Student: The target is a SAP domain-containing protein from Thermodesulfobacteriota, possibly just one domain of it. Its sequence is: MNINQVRQAAKQMNVKTVGMNKTDIIRAVQRAEHTYDCFATQRVDYCNENKCLWREDCFSANSKKPI

The starting design is an antibody Fv: VH: QVQLVQSGAEVKKPGASVKVSCRASGYSFTFRMISWVRQAPGQGLEWMGWILAFIDRSDYSQKLQGRVTMTTDTSTNTVYMELRTLQSDDTAVYYCARLGLGSGSSGGLPGLDVWGQGTTVTVSS VL: DVVMTQSPLSLPVTLGQPASISCRSSQSVLDSFGYDALNWFQQGPGQSPRRLIYKASNRASGVPDRFSGSGSGTDFTLKISRVEAEDVGVYYCMQDLKSSDTFGGGTKVEIK

This is the structural model for those sequences.
């Protein structure tokens, strides 16, 4: 998802996004859904959540991080 | 208040296709997945696939791969399931069902919490 | 695909007595957060299925407390503490850990 799609998702969840980056917005949406805010964490290395809305963005975000 | 309303019964000949609609209301359609499940007469439940309306992401059962296509129309909050090359053993009741919220962790949210009324598809010569 | 095996296939039960249904998965359904992705559904005659239990042991909204789920990993049980006439129907377990959702073969509960 691009940032505009992520902001649209957040708006539908009544999550304020002003001044937030994509990662912070997604984690805020996760918290608003009463789930773990695991996006772009080390959990990606063993995550098997195939139905996660953020799965592809989560893998992309972690592939760019230096180890 | 949350409802899934399906299209009416269909009678088809072998080799034809069927397209069943599932119209959602009472919730934010865009970020919830819809699964399709069928039940042949006197048989159990068989999962067919799921689709997420917001992005073009879907998965289909291996048994039906190549014969099934799921699409969405977000302007009408509707999911479509098309099954091609129908055979007599495709005779079943077809259900759409809402998956729990799919954002973050499926471990936090229940599966298949709302079901449609079912659509009977009969394939006979 | 994860194969879900239910037993018994048919469960005749006396009103007011307990009932127990077993579900076994061919591989663990434990998710990345330590929850079992195991659900139970009830289907009355001529009706759509309805959800009873999610995450192995959590009762869905509006489900009577006589229904309970237990188990972990590969072995799961649905219990009805006191069977009522309205509990007649077919019960299905389902895993939703993998992309494919797979159902057990069903257990028919009926009053004897």
């Amino acid at each position: 998802m691009n940032i505009n799609q992520v902001r649209q998702a957040a708006k539908q969840m009544n999550v304020k996004t002003v001044g937030m980056n994509k990662t912070d917005i997604i984690r805020a949406v996760q918290r608003a859904e009463h789930t773990y805010d695991c996006f772009a964490t080390q959990r990606v290395d063993y995550c098997n959540e195939n139905k996660c809305l953020w799965r592809e963005d989560c893998f992309s975000a972690n592939s760019k991080k230096p180890i | 208040q949350v409802q899934l309303v399906q299209s009416g019964a269909e009678v088809k000949k072998p080799g034809a296709s069927v397209k069943v609609s599932c119209r959602a209301s009472g919730y934010s359609f865009t970020f919830r997945m819809i699964s399709w499940v069928r039940q042949a007469p006197g048989q159990g439940l068989e999962w067919m696939g799921w689709i997420l309306a917001f992005i073009d992401r879907s998965d289909y059962s291996q048994k039906l791969q190549g014969r099934v296509t799921m699409t969405t129309d977000t302007s009408t909050n509707t999911v479509y399931m098309e099954l091609r090359t129908l055979q007599s053993d495709d005779t079943a009741v077809y259900y759409c069902a809402r998956l729990g919220l799919g954002s973050g962790s499926s471990g936090g949210l229940p599966g298949l919490d709302v079901w449609g009324q079912g659509t009977t598809v009969t394939v006979s010569s | 695909d994860v194969v879900m095996t239910q037993s018994p296939l048919s469960l005749p039960v006396t009103l007011g007595q307990p009932a127990s249904i077993s579900c076994r998965s061919s591989q663990s359904v434990l998710d990345s957060f330590g929850y079992d992705a195991l659900n139970w559904f009830q289907q009355g005659p001529g009706q759509s299925p309805r959800r009873l239990i999610y995450k192995a042991s959590n009762r869905a909204s509006g489900v009577p407390d006589r229904f309970s789920g237990s188990g972990s990993g590969t072995d799961f049980t649905l219990k009805i503490s006191r069977v009522e006439a309205e509990d007649v129907g077919v019960y299905y377990c389902m895993q939703d850990l993998k992309s494919s959702d797979t159902f057990g073969g069903g257990t028919k509960v009926e009053i004897k």

Where is the site?

Tutor: It spans helices and loops, including the stretch from E49 to E56. Binder residues carry H: or L: for the heavy or light chain, target residues have no prefix, and numbering is sequential along each chain. Structures and outcomes alike are computed, not measured, so each change in binding is a prediction model's assessment of the interface.

Student: What does the first step, H:M33L + H:I55V, do?

Tutor: It ranks higher and becomes the best design so far. The start has no reliable placement on the target. Now H:L33 in CDR-H1 rests against K51, and H:V55 in CDR-H2 against L53. Both are plausible nonpolar pairings, since lysine has a long hydrocarbon stem, but neither edit can be credited alone.

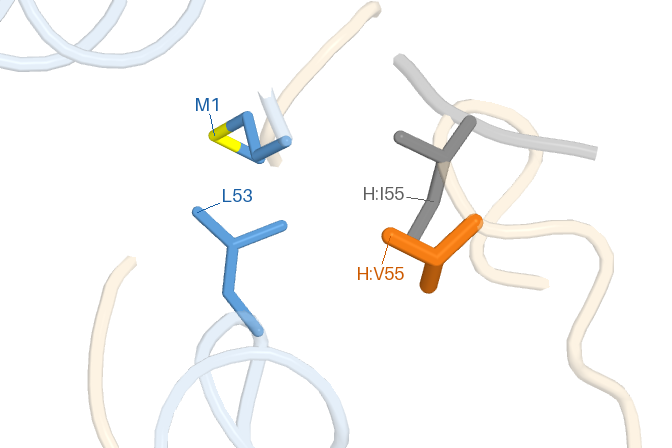
H:I55V near M1 and L53, with the old side chain gray, the new one orange and target residues blue. The close-ups each come from a single predicted structure, whose polar contacts are dashed; the discussion ignores those that don't recur across predictions.

Student: And H:L52Y + H:L99Y?

Tutor: The ranking is about level, so both leucines stay. In CDR-H2, H:Y52 keeps the leucine's contact with L53, reaches K51 and hydrogen-bonds to both backbones. In CDR-H3, H:Y99 lies against K51 as before. Meanwhile H:F54 loses M1, and H:F31 trades Q12 for Q5. The extra hydrogen bonds bring no net gain.

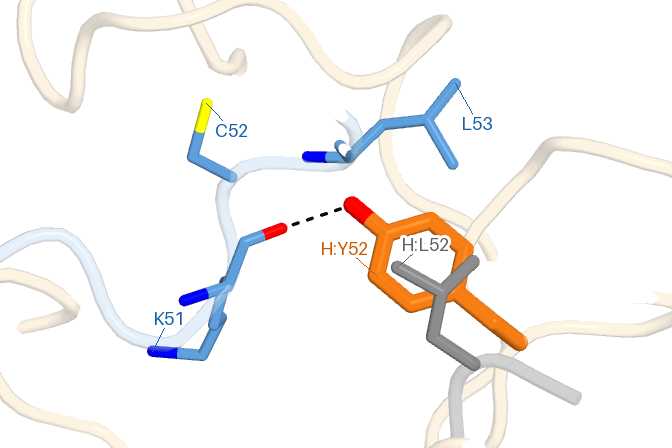
H:L52Y beside K51, C52 and L53.

Student: What about H:G102I in CDR-H3?

Tutor: The modelled interaction gets stronger, and the edit is kept. Glycine offers only a backbone hydrogen bond with L53. Isoleucine preserves it, adds another from its backbone to E33, and nestles against M13, L53 and W54, while H:L101 gives up M13. Covering that hydrophobic patch probably explains the gain.

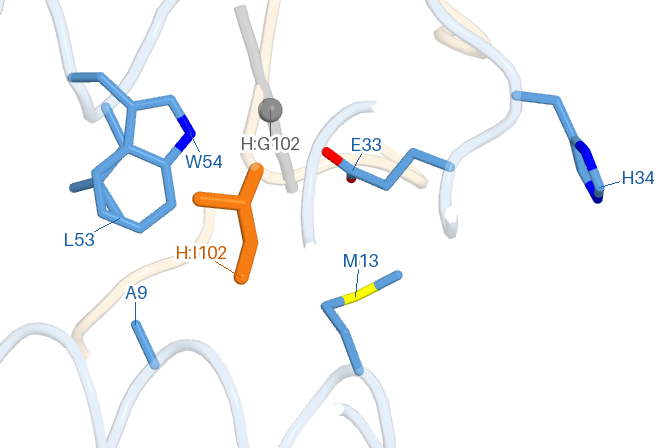
H:G102I among M13, E33, L53 and W54.

Student: How does H:G104D fare in the same loop?

Tutor: It scores below the best design so far. Glycine just brushes E49 and C52. Aspartate presses on C52 but brings its negative charge close to E49, and that repulsion is the likely cost.

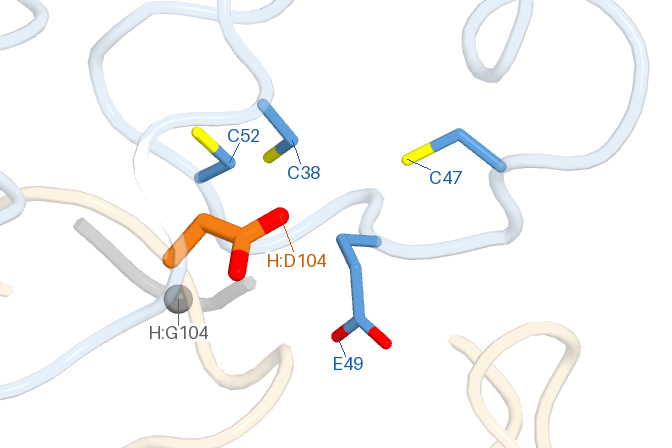
H:G104D near E49 and C52.

Student: What happens with H:F54I in CDR-H2?

Tutor: This one ranks higher and is carried forward. Phenylalanine lies against M1 and Q5, whereas isoleucine only grazes them and L53. However, H:F31 gains Q5, and H:R57 gains a hydrogen bond to the L53 backbone. Perhaps the smaller side chain lets its neighbours settle.

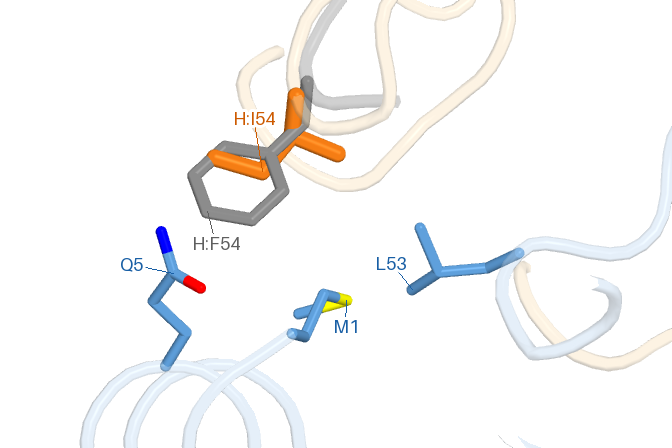
H:F54I with M1, Q5 and L53.

Student: And H:R57S + H:G108V?

Tutor: The modelled interaction gets weaker. H:R57 in CDR-H2 forms a salt bridge with E56 and hydrogen-bonds to the backbones of N50, C52 and L53, while the short serine hardly reaches N50. In CDR-H3, position 108 skims T35 either way. Losing the arginine's network is a plausible cause, though valine may contribute.

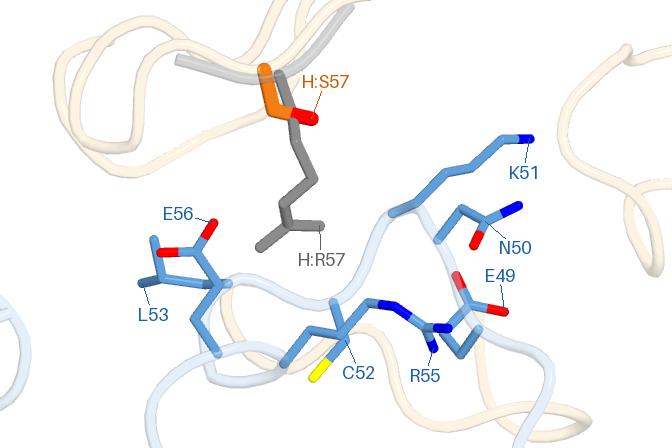
H:R57S near N50, C52, L53 and E56.

Student: How about H:L101S + H:S106P, both in CDR-H3?

Tutor: The pair scores above the best design so far and replaces it. At 101, leucine's contact with E33 fades to a light touch. At 106, serine's hydrogen bonds to E49 give way to proline resting on C38 and E49. H:S103 gains a backbone hydrogen bond with L53 as H:R57 loses its own, and H:S105 bonds to Q30. Proline may steady the loop, and serine may suit an acidic neighbour better than leucine, but their effects are not separated.

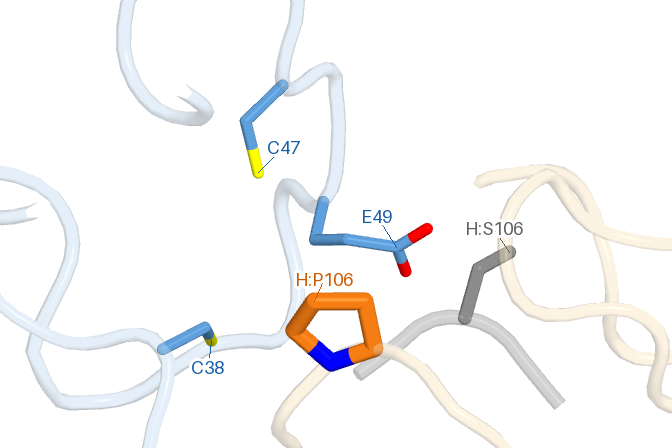
H:S106P beside C38 and E49.

Student: What comes of H:S105G + L:F33Y?

Tutor: It scores about the same and is not kept. Glycine in CDR-H3 gives up the hydrogen bond to Q30 and only skirts E49 and C52. In CDR-L1, tyrosine keeps phenylalanine's contacts with Y36 and R43 and adds a hydrogen bond to R43. The edits could cancel, or both could matter little.

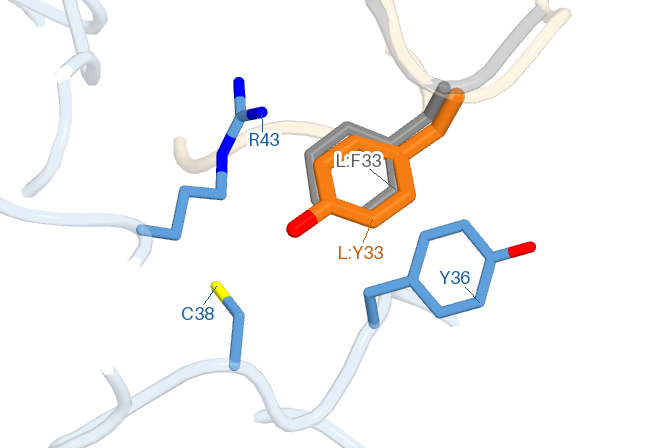
L:F33Y with Y36, C38 and R43.

Student: And L:F33Y alone?

Tutor: Again the ranking holds steady, so phenylalanine stays. The hydroxyl bonds to R43, while L:Y35 loses touch with Y36. Since tyrosine is neutral by itself, the serine's bond to Q30 probably matters little too.

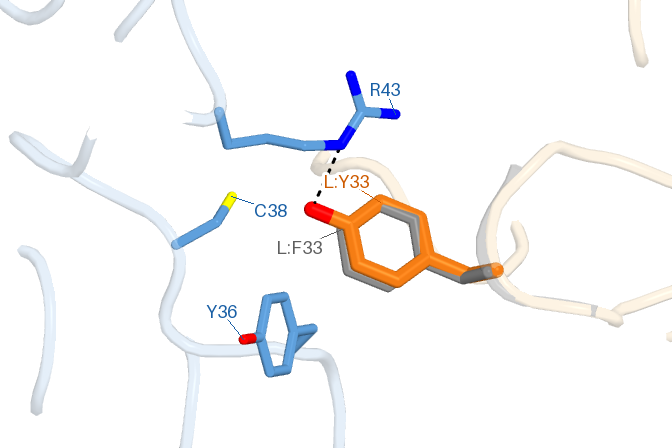
L:F33Y alone, near Y36 and R43.

Student: What does H:V55I + H:S101Y do?

Tutor: It ranks far lower. Valine in CDR-H2 touches both M1 and L53, and isoleucine retains only L53. Tyrosine in CDR-H3 makes no more of E33 than serine does. Although H:I102 regains L53 and W54, the H:R57 salt bridge and the H:S103 backbone bond with L53 disappear. Extra bulk at either position may displace those anchors.

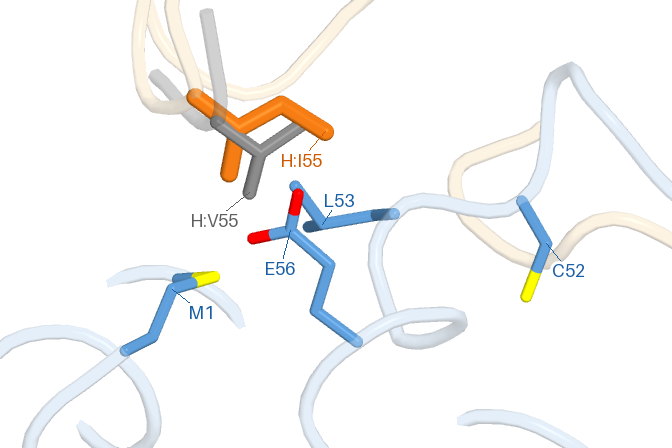
H:V55I near M1, L53 and E56.

Student: How does H:S28T + L:F33Y compare?

Tutor: The modelled interaction is essentially unchanged, and neither edit is adopted. In CDR-H1, threonine turns serine's faint contact with Q12 into a hydrogen bond. Tyrosine again bonds to R43 and also meets C38. Such polar bonds may simply replace bonds to water.

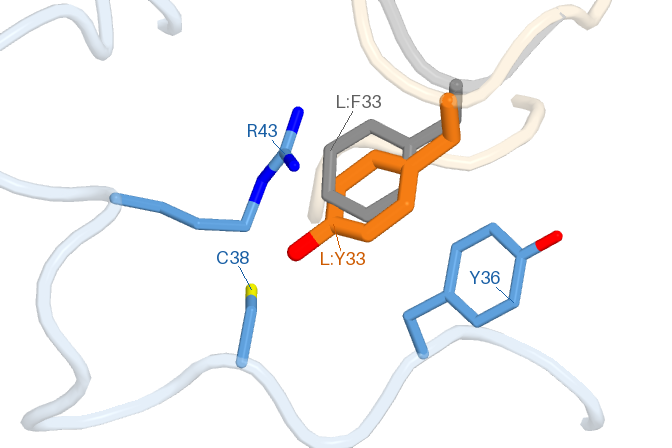
L:F33Y next to Y36, C38 and R43.

Student: And L:F33Y + L:S100P?

Tutor: That is level with the best design so far, which stays in place. Tyrosine repeats its contacts with Y36 and R43. Position 100 in CDR-L3 has no lasting contact with the target as serine or proline, which may be why it tolerates the swap.

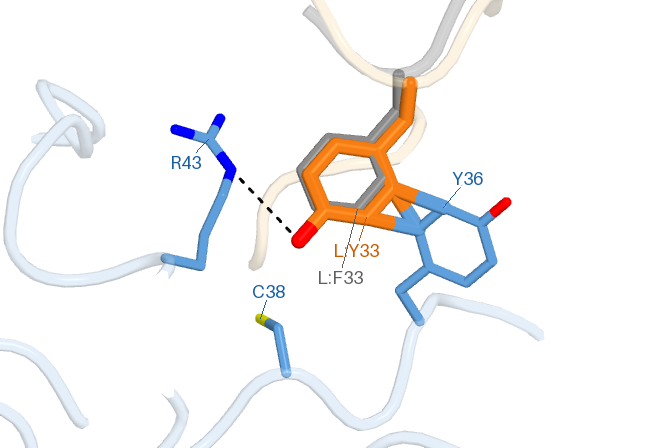
L:F33Y against Y36 and R43.

Student: What about H:P110R in CDR-H3?

Tutor: It ranks about the same, so proline remains. Proline makes no consistent contact, whereas arginine reaches the backbone of E33. That is a hydrogen bond without a salt bridge, and pinning a long, flexible side chain may cost as much as it returns.

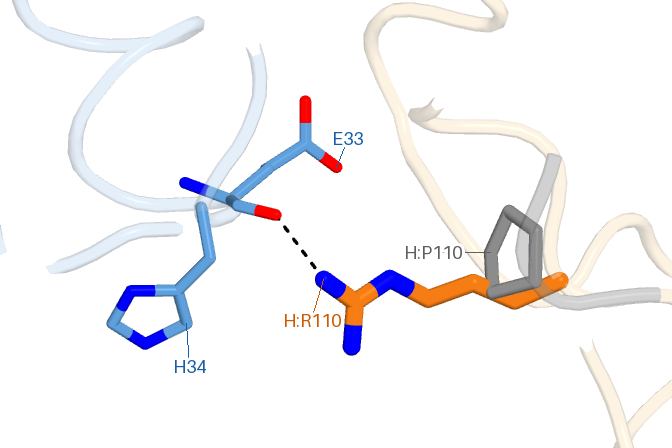
H:P110R near E33 and H34.

Student: What is the effect of H:L33S in CDR-H1?

Tutor: The design ranks lower. Leucine sits against K51, which serine scarcely reaches. H:L99 picks up K51, but H:S103 loses its backbone bond with L53. This single edit suggests that leucine's nonpolar fit against the lysine helps hold the interface in position.

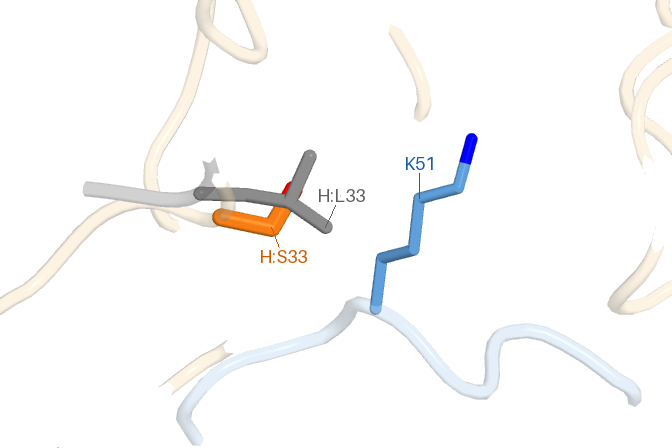
H:L33S beside K51.

Student: And H:F31L + H:R57H?

Tutor: The modelled interaction gets much weaker. The CDR-H1 phenylalanine spans M1, Q5, Q8 and A9, and leucine keeps only A9. Histidine in CDR-H2, shorter than arginine and mostly uncharged, loses the E56 salt bridge and the bonds to the N50 and C52 backbones. H:W50 also leaves N50. Two anchors go together, so the loss cannot be divided between them.

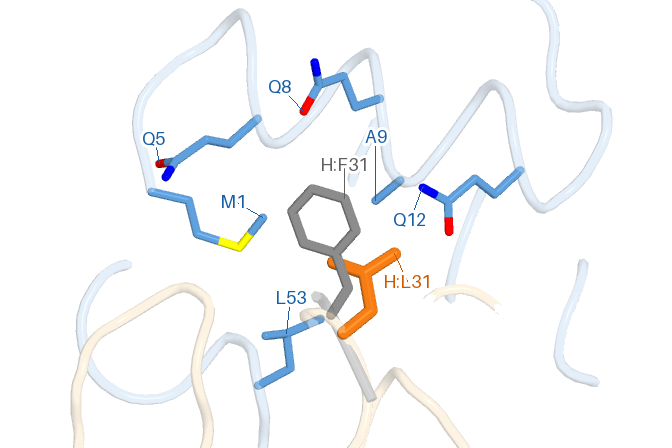
H:F31L with M1, Q5, Q8 and A9.

Student: How does H:G108D in CDR-H3 turn out?

Tutor: It scores below the best design so far. Aspartate contacts T35 more fully than glycine does, but H:I54 slips off M1, and the H:S103 backbone bond with L53 goes. The earlier pair containing valine here also ranks lower, so the loop may need glycine's flexibility.

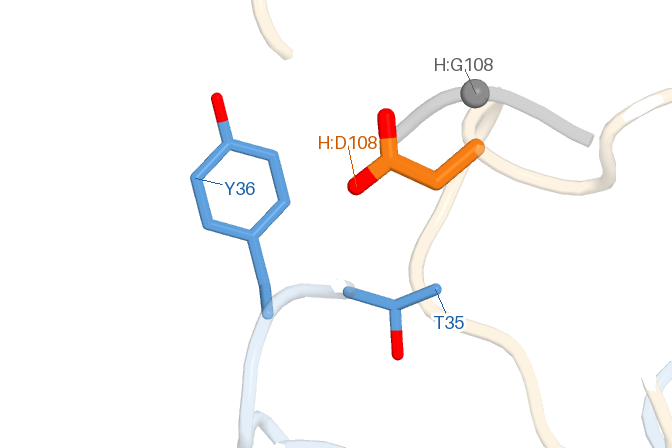
H:G108D near T35 and Y36.

Student: What about H:S103Y in that loop?

Tutor: There is no real change in rank, and serine is retained. Serine's side chain hydrogen-bonds to E33 and W54. Tyrosine instead spreads over A9, M13, V29, E33, L53 and W54 and bonds to Q12 and the A9 backbone. Both keep backbone bonds with E33 and L53. However, H:I102 loses Q12 and its bond to E33, so the ring may gain at its neighbour's expense.

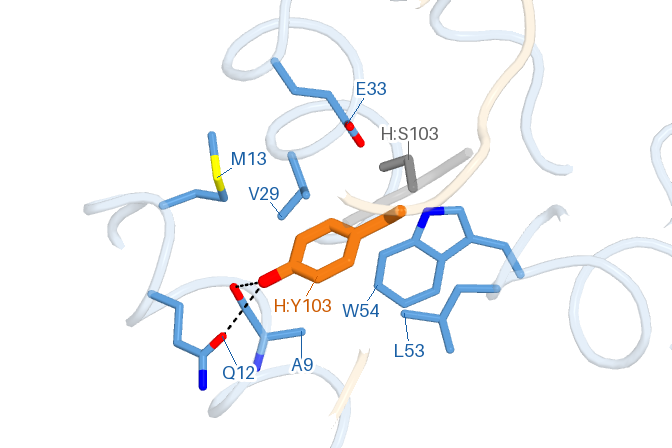
H:S103Y among A9, Q12, M13, V29, E33, L53 and W54.

Student: And H:L52A + L:S99T?

Tutor: The pair scores far below the best design so far. Alanine in CDR-H2 leaves L53 almost untouched where leucine covers it. In CDR-L3, serine grazes N50 and K51, and threonine only N50. L:S32 also loses its hydrogen bond to R43. Lost cover on L53 seems the likelier cause, which fits tyrosine being tolerated at H:52, but neither edit appears alone.

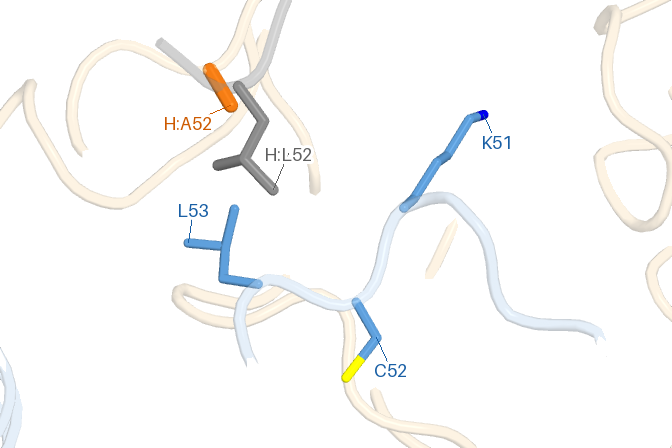
H:L52A near K51, C52 and L53.

Student: Which design is best overall?

Tutor: The one combining H:M33L + H:F54I + H:I55V + H:L101S + H:G102I + H:S106P. It ranks far higher than the start, with a moderately confident predicted interface. Its sequence is: VH: QVQLVQSGAEVKKPGASVKVSCRASGYSFTFRLISWVRQAPGQGLEWMGWILAIVDRSDYSQKLQGRVTMTTDTSTNTVYMELRTLQSDDTAVYYCARLGSISGSPGGLPGLDVWGQGTTVTVSS VL: DVVMTQSPLSLPVTLGQPASISCRSSQSVLDSFGYDALNWFQQGPGQSPRRLIYKASNRASGVPDRFSGSGSGTDFTLKISRVEAEDVGVYYCMQDLKSSDTFGGGTKVEIK

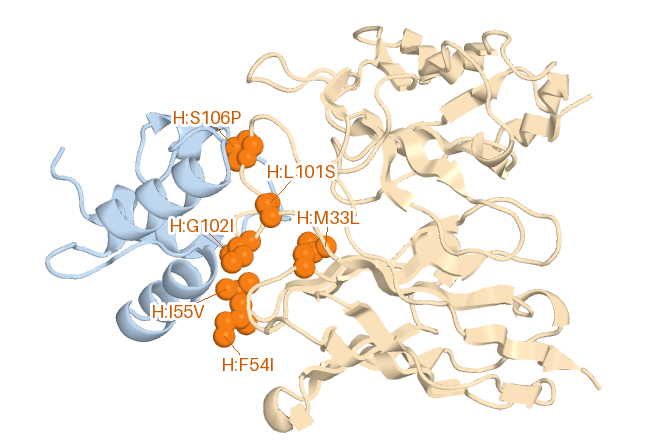
The final complex, with the target pale blue, the binder pale orange and side chains that differ from the start as orange spheres.

Student: So what does this target want from a binder?

Tutor: The predictions favor nonpolar contact around K51, L53 and the helical face near the N-terminus. That means leucine at H:33 and H:W50 against K51, a sizeable side chain at H:52 and valine at H:55 on L53, and isoleucine at H:54 by M1. H:F31 spreads from M1 to A9, and H:I102 rests on Q12 and M13.

They also favor keeping the polar anchors: arginine at H:57 for E56 and the nearby backbone, and CDR-H3 backbone bonds with E33, C52 and L53. That loop does well with serine at H:101, proline at H:106 and glycine at H:104 and H:108. In the light chain, either phenylalanine or tyrosine at L:33 suits Y36 and R43, and L:D101 pairs with K51.

They disfavor aspartate at H:104 or H:108, shrinking H:33, and the combinations that shrink H:31, H:52 or H:57 or enlarge H:55 and H:101 together. Additional hydrogen bonds alone bring little predicted benefit.